# Designing a minibinder for citrate lyase holo-[acyl-carrier protein] synthase

This site on bacterial citrate lyase holo-[acyl-carrier protein] synthase poses a problem of mixed chemistry. Hydrophobic side chains lie alongside arginines, aspartates and exposed loop backbone, so our 88-residue minibinder has to cover nonpolar surface while replacing the water that polar groups lose.

The target sequence: MNGINVTITDMMNCRDRRVSIQNELISKYDKPVLSFCMNIPGPVKTNELIRKAFDSGKAELLKALSAHNITILHTEEFHEPSGDELIMALDAPAEDIKTLATEIEESHPLGRLFDMDVIGTDGMKLSRGTYRKCIICGCQAQECARSRKHSVEELQAKIEELLNQFSI

The starting binder: NDEDDELNPRKLRTLRRLAERLARNNPSFDEEDVESIVRRIRDGFESGRKKKIVEKVFKEIEKRVLATGGSDNGEALRSTVEMMELLR

The two are predicted to dock like this:
């Protein structure tokens, strides 16, 4: 994976910023928050191809929100070595937003790389109705990780294949 | 300072608790990993190889924690940093 290597501290700081923004938006708007980032294994969290994948996921999300007449109350977007992120406060029921996000994650060619979380007004993340699938074998991703069935290098190689195919 | 360089029973209990929190929040870690982390760090302190062993163990932890993408990794990230600070 070409790109800048990040550290554990970089990722912790990124996560802390994300949570702070989520809490601020919930406090201000009293509406659910959608938080979209990329699910990229390894110390490289973004590059030109990953950014293109993120932009495609963002475009599908905005299209779905418009088609359902969902008003975007606030948007913040970040593109740093720690990854590509979109955070939005949305004027719709949290469950409806989660349904749209999950449909994109499951149907988009790169949807297994998308991590679209919905935070309710109680500050709690809504659960998925289905397990996240392993990008290599299609099995339950948490079970593949626990058994260490695939190395980081194998996961990165599969992701690079998918990103290159998408860019063609 | 000799007290700061020792892995006393309190620090050992804290290390175990943080390693257990890491394993609860990152599916690539299991109970054997928790025991291995605690054992290797303890053995490194007892053998006088603290700096080398701590560096090696945390490089391995970092690789596995960063292998997880997405937003669900926050508690694993924090546990790792807290272990690093404990053993600094």
């Amino acid at each position: 994976m070409n790109g800048i290597n990040v550290t554990i501290t970089d990722m912790m700081n990124c996560r802390d910023r994300r949570v702070s923004i989520q809490n601020e938006l919930i406090s201000k708007y009293d509406k659910p928050v959608l938080s979209f980032c990329m699910n990229i294994p390894g110390p490289v969290k973004t590059n030109e191809l990953i950014r293109k994948a993120f932009d495609s996921g963002k475009a599908e999300l905005l299209k779905a929100l418009s088609a359902h007449n969902i008003t975007i109350l606030h948007t913040e977007e970040f593109h740093e070595p720690s990854g590509d992120e979109l955070i939005m406060a949305l004027d719709a029921p949290a469950e409806d937003i989660k349904t749209l996000a999950t449909e994109i994650e499951e149907s988009h060619p790169l949807g297994r790389l998308f991590d679209m979380d919905v935070i309710g007004t109680d500050g709690m993340k809504l659960s998925r109705g289905t397990y996240r699938k392993c990008i290599i074998c299609g099995c339950q991703a948490q079970e593949c990780a626990r058994s260490r069935k695939h190395s980081v290098e194998e996961l990165q190689a599969k992701i690079e294949e998918l990103l290159n195919q998408f860019s063609i | 300072n000799d007290e700061d360089d020792e892995l006393n029973p309190r620090k050992l209990r804290t290390l175990r608790r943080l390693a257990e929190r890491l394993a609860r929040n990152n599916p690539s870690f299991d109970e054997e990993d928790v025991e291995s982390i605690v054992r290797r760090i303890r053995d490194g302190f007892e053998s006088g190889r603290k700096k080398k062993i701590v560096e090696k163990v945390f490089k391995e932890i970092e690789k596995r924690v960063l292998a997880t993408g997405g937003s669900d990794n926050g508690e694993a990230l924090r546990s790792t940093v807290e272990m690093m600070e404990l053993l600094r």

Every structure and binding outcome here comes from computation rather than experiment. Each design changes the running best, initially the starting binder.

## 1. S28R+G74S

With S28R+G74S on the binder, predicted affinity increases over the start. Both original residues only graze the target. Now Arg28 rests against target Ala145 and hydrogen-bonds through its backbone to target Arg148, while Ser74, in helix 4, hydrogen-bonds to target Arg15. Either change could be responsible, and both are carried forward.

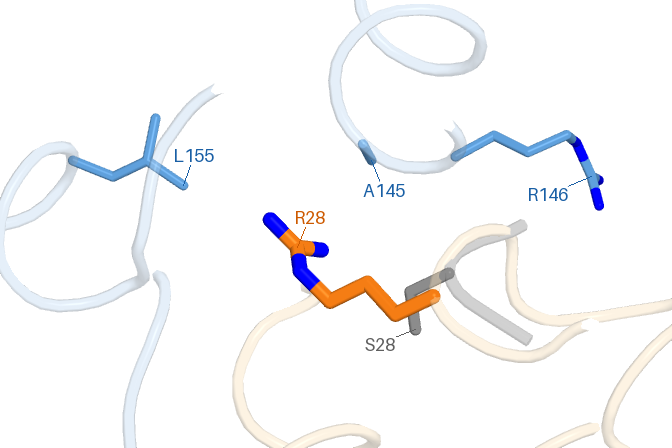
S28R near target Ala145, Arg146 and Leu155, with the old side chain gray, the new one orange and target residues blue. Dashes in these pictures mark polar contacts in a single prediction; some don't hold up in repeat predictions, and the text doesn't count them.

## 2. R64K+L66P

According to the prediction, R64K+L66P binds far worse than the running best. In helix 3, Leu66 had touched target Ile8 and Pro43, its backbone bonding to target Gly42 and Lys45, while Arg64 sat near target Arg148. The variant cannot be placed reliably. Proline may disrupt that backbone geometry, but its effect is not separated from lysine's.

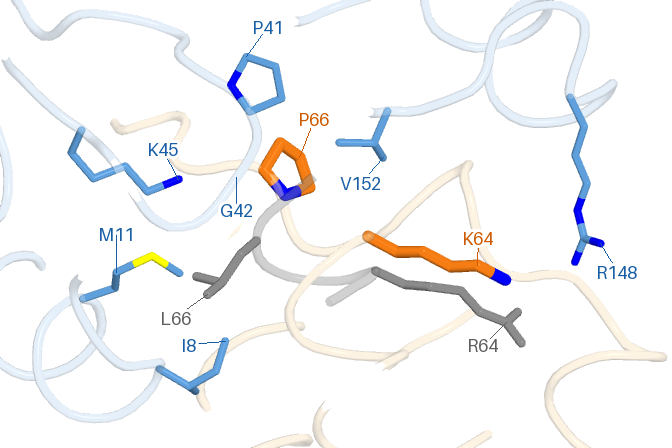
R64K+L66P with target Ile8, Gly42, Lys45 and Arg148.

## 3. R28S

The R28S variant is predicted to bind less strongly than the running best. Serine in this binder loop keeps the backbone bond to target Arg148 but gives up the packing against target Ala145. Since Ser74 remains, this isolates a contribution from Arg28, plausibly through its long side chain.

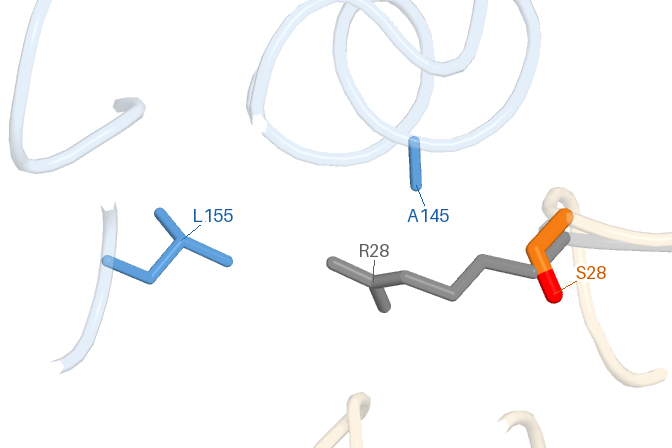
R28S beside target Ala145 and Leu155.

## 4. R28K+D30P

Relative to the running best, R28K+D30P makes a poorer predicted binder. Lys28 exchanges arginine's contacts for a hydrogen bond to the backbone of target His150. Pro30 settles against target Arg148, which loses its salt bridge to binder Asp33. Keeping the positive charge at 28 is not enough in this pairing.

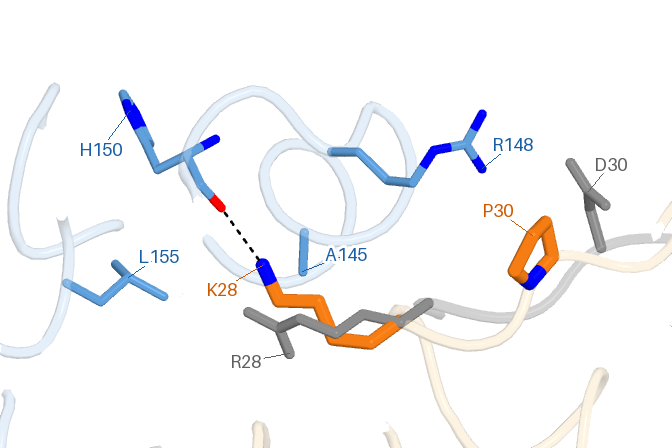
R28K+D30P with target Ala145, Arg148 and His150.

## 5. R28M+G69L

With R28M+G69L in place, the binder falls far below the running best in modelled affinity. Met28 reproduces arginine's contacts, and Leu69, like the loop glycine it replaces, only brushes target Asn39 and Ile40. The contacts do not explain the drop, though the loop may need glycine's conformational freedom.

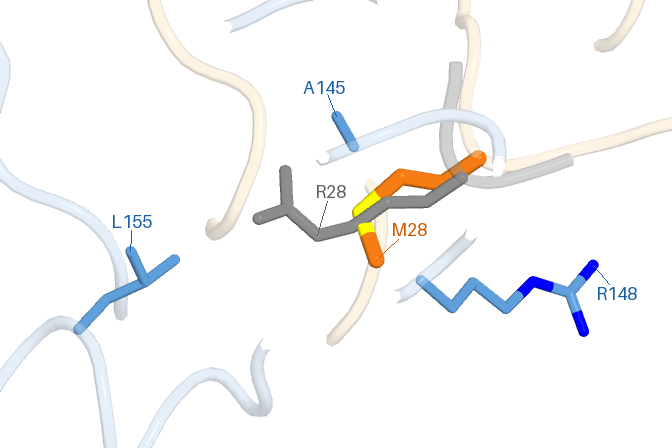
R28M near target Ala145, Arg148 and Leu155.

## 6. P27D+K63N

P27D+K63N lowers predicted affinity relative to the running best. Pro27 had lain against target Ala145 and Arg146. Asp27 instead meets target Gln142 and forms a salt bridge and backbone bond with that arginine. Asn63 loses lysine's marginal contact with target Glu153. The new polar bonds apparently do not repay what the pair removes.

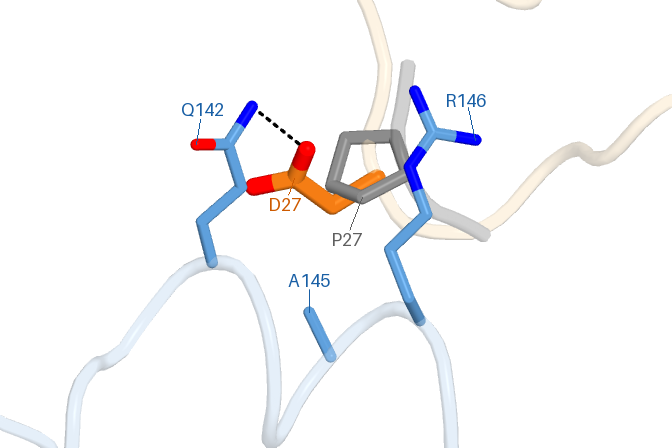
P27D with target Gln142, Ala145 and Arg146.

## 7. R78V

The prediction has R78V binding better than the running best. Arg78, in helix 4, leaned on target Met12 but brought its positive charge close to target Arg15. Valine preserves the methionine contact without the charge, so relief of repulsion is the likely reason. R78V joins the running best.

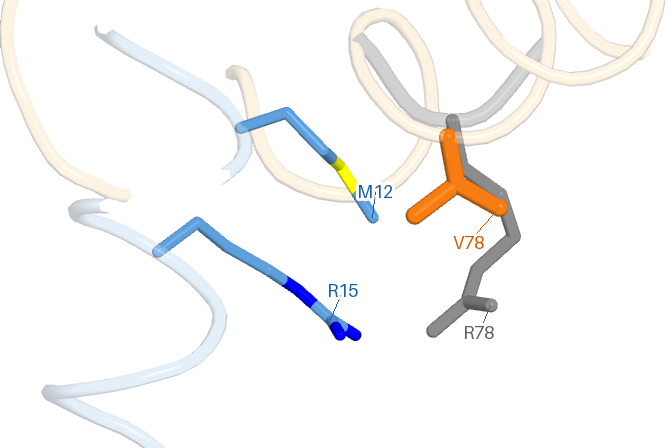
R78V beside target Met12 and Arg15.

## 8. R28P+D33S

For R28P+D33S, computed binding is weaker than for the running best. Pro28 retains the backbone bond to target Arg148 but no longer packs against target Ala145. In helix 2, Ser33 reduces a salt bridge with target Arg148 to a hydrogen bond. Binder Asp30 picks up that bridge, seemingly without making up the difference.

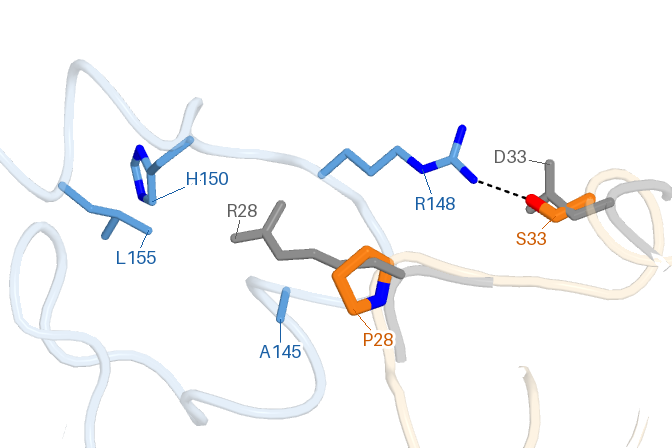
R28P+D33S near target Ala145, Arg148 and His150.

## 9. P27L+G70N

Compared with the running best, P27L+G70N is expected to be a poorer binder. Leu27 keeps proline's partners and adds target Gln142. Asn70 loses glycine's backbone bond to target Asn39 and only skims the surrounding surface. That lost bond is one possible cause, and losing proline's rigidity is another.

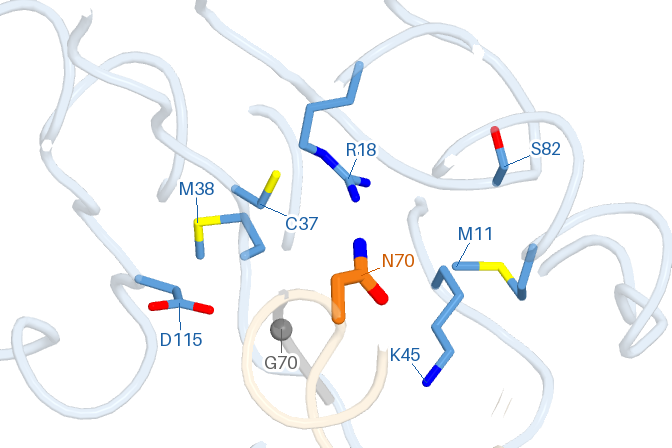
G70N among target Met11, Cys37, Met38 and Lys45.

## 10. A67I+G70S

Carrying A67I+G70S, the binder roughly matches the running best in predicted affinity. Ile67 firms up a glancing contact with target Val152. Ser70 lies against target Asn39 and Asp115, while the backbone bond to that asparagine passes from binder position 70 to Gly69. Gains and losses may cancel, and neither change is kept.

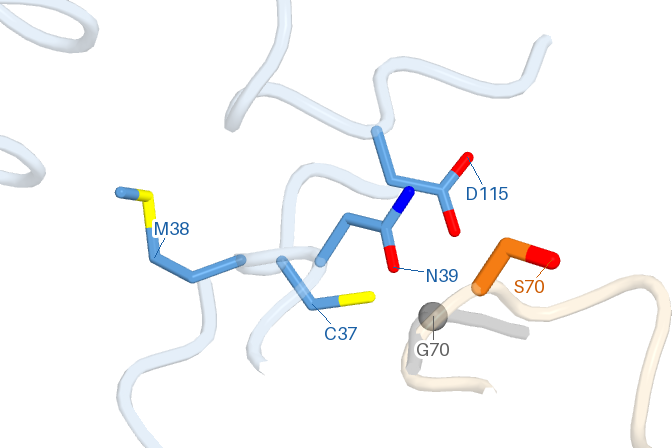
G70S with target Cys37, Met38, Asn39 and Asp115.

## 11. E62L+L77M

With E62L+L77M, predicted affinity drops sharply from the running best. Leu62 still touches target Ile8 but cannot make glutamate's hydrogen bond to its backbone. Met77 keeps leucine's partners, target Ile8 and Met11. Binder Val65 and Leu66 also lose packing, suggesting that helix 3 shifts, though neither change can be blamed alone.

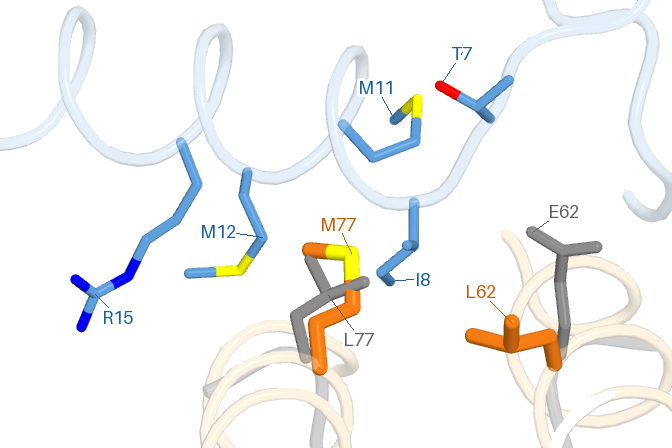
E62L+L77M near target Thr7, Ile8, Met11 and Met12.

## 12. L77D

By the prediction, L77D binds much worse than the running best. Aspartate loses leucine's contact with target Met11 and puts a charge against target Ile8 and Met12. It forms a salt bridge with target Arg15, but binder Ser74 and Glu75 lose their bonds to that arginine. Desolvating a carboxylate on this hydrophobic patch probably costs more than the bridge returns.

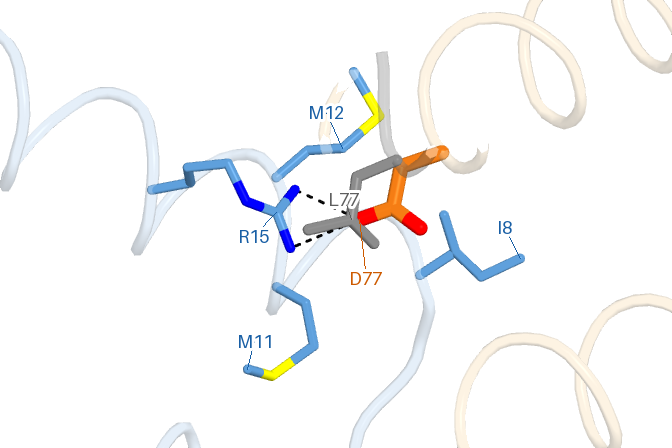
L77D with target Ile8, Met11, Met12 and Arg15.

## 13. G69Y

The G69Y variant is modelled as binding less strongly than the running best. Tyrosine packs against target Asn39, which glycine hardly reached, so the contacts offer no explanation. As with Leu69 earlier, a bulky residue may strain this binder loop.

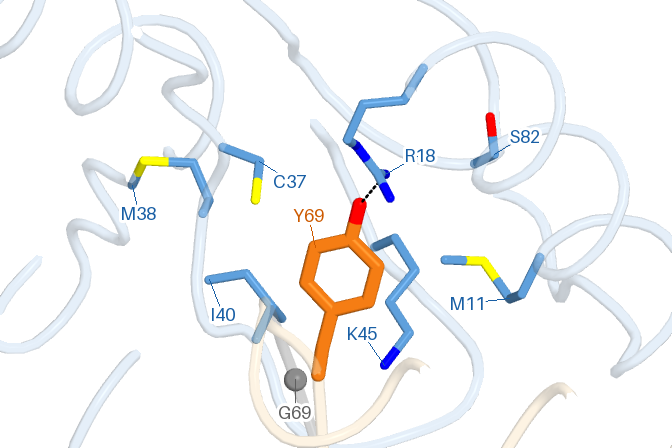
G69Y among target Met11, Met38, Ile40 and Lys45.

## 14. L66Y+E75R

Against the running best, L66Y+E75R makes a far poorer predicted binder. Tyr66 hydrogen-bonds to the backbone of target Val6, Thr7 and Ile8, but binder Glu62 loses its own bond there. Arg75 forfeits glutamate's salt bridge to target Arg15 and finds no stable partner. Both changes could contribute.

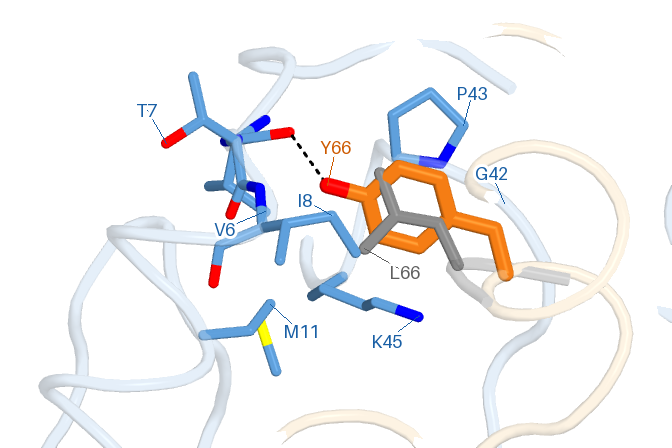
L66Y near target Val6, Thr7, Ile8 and Pro43.

## 15. L66I

With L66I in place, the binder is predicted to underperform the running best. Isoleucine adds packing against target Thr7 and Ile8, yet the backbone bond to target Gly42 disappears, as does the bond from binder Glu62 to target Ile8. Branching close to the backbone may disturb how helix 3 sits.

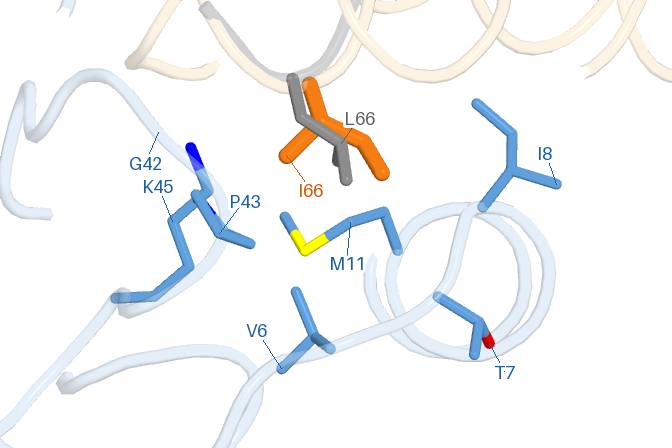
L66I with target Thr7, Ile8, Gly42 and Pro43.

## 16. E62Y

E62Y decreases computed affinity relative to the running best. Tyrosine, like leucine earlier, keeps contact with target Ile8 but lacks the hydrogen bond to its backbone. This single change suggests that the carboxylate supplies something packing cannot.

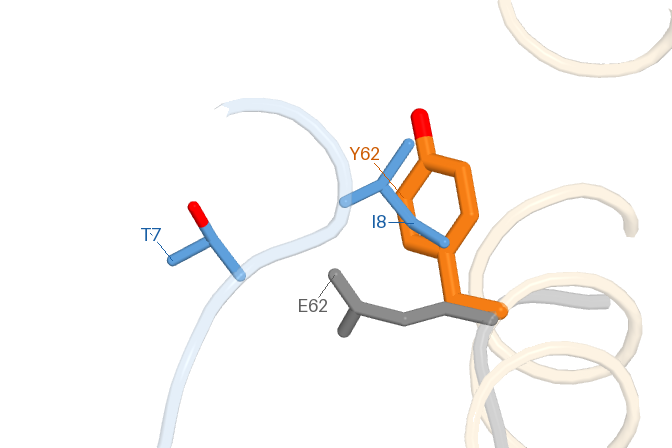
E62Y beside target Thr7 and Ile8.

## What this target wants

The overall best is design 7, S28R+G74S+R78V. Its interface is confidently modelled, and it is predicted to bind far better than the start.

Its sequence: NDEDDELNPRKLRTLRRLAERLARNNPRFDEEDVESIVRRIRDGFESGRKKKIVEKVFKEIEKRVLATGGSDNSEALVSTVEMMELLR

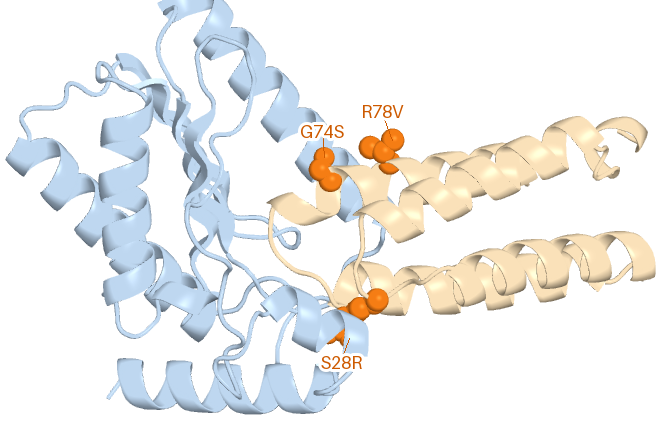
The final complex, with the target pale blue, the binder pale orange and side chains differing from the start as orange spheres.

The predictions favor nonpolar side chains over target Ile8, Met11 and Met12, supplied by binder Val65, Leu77, Val78, Val81 and Met84. Beside that patch, target Arg15 takes polar or acidic partners, here binder Ser74 and Glu75, although neither was tested alone.

They also favor preserving hydrogen bonds that involve backbone: binder Glu62 to target Ile8, Leu66 to target Gly42 and Lys45, and the glycine loop at 69–70 to target Asn39. Around target Ala145, Arg146 and Arg148, the preferred binder combination is Pro27, Arg28 and Asp33, with direct evidence only for Arg28.

The predictions argue against aspartate at binder position 77, positive charge near target Arg15, bulk at 69, and replacements at 62 or 66 that sacrifice existing hydrogen bonds, even when they add packing.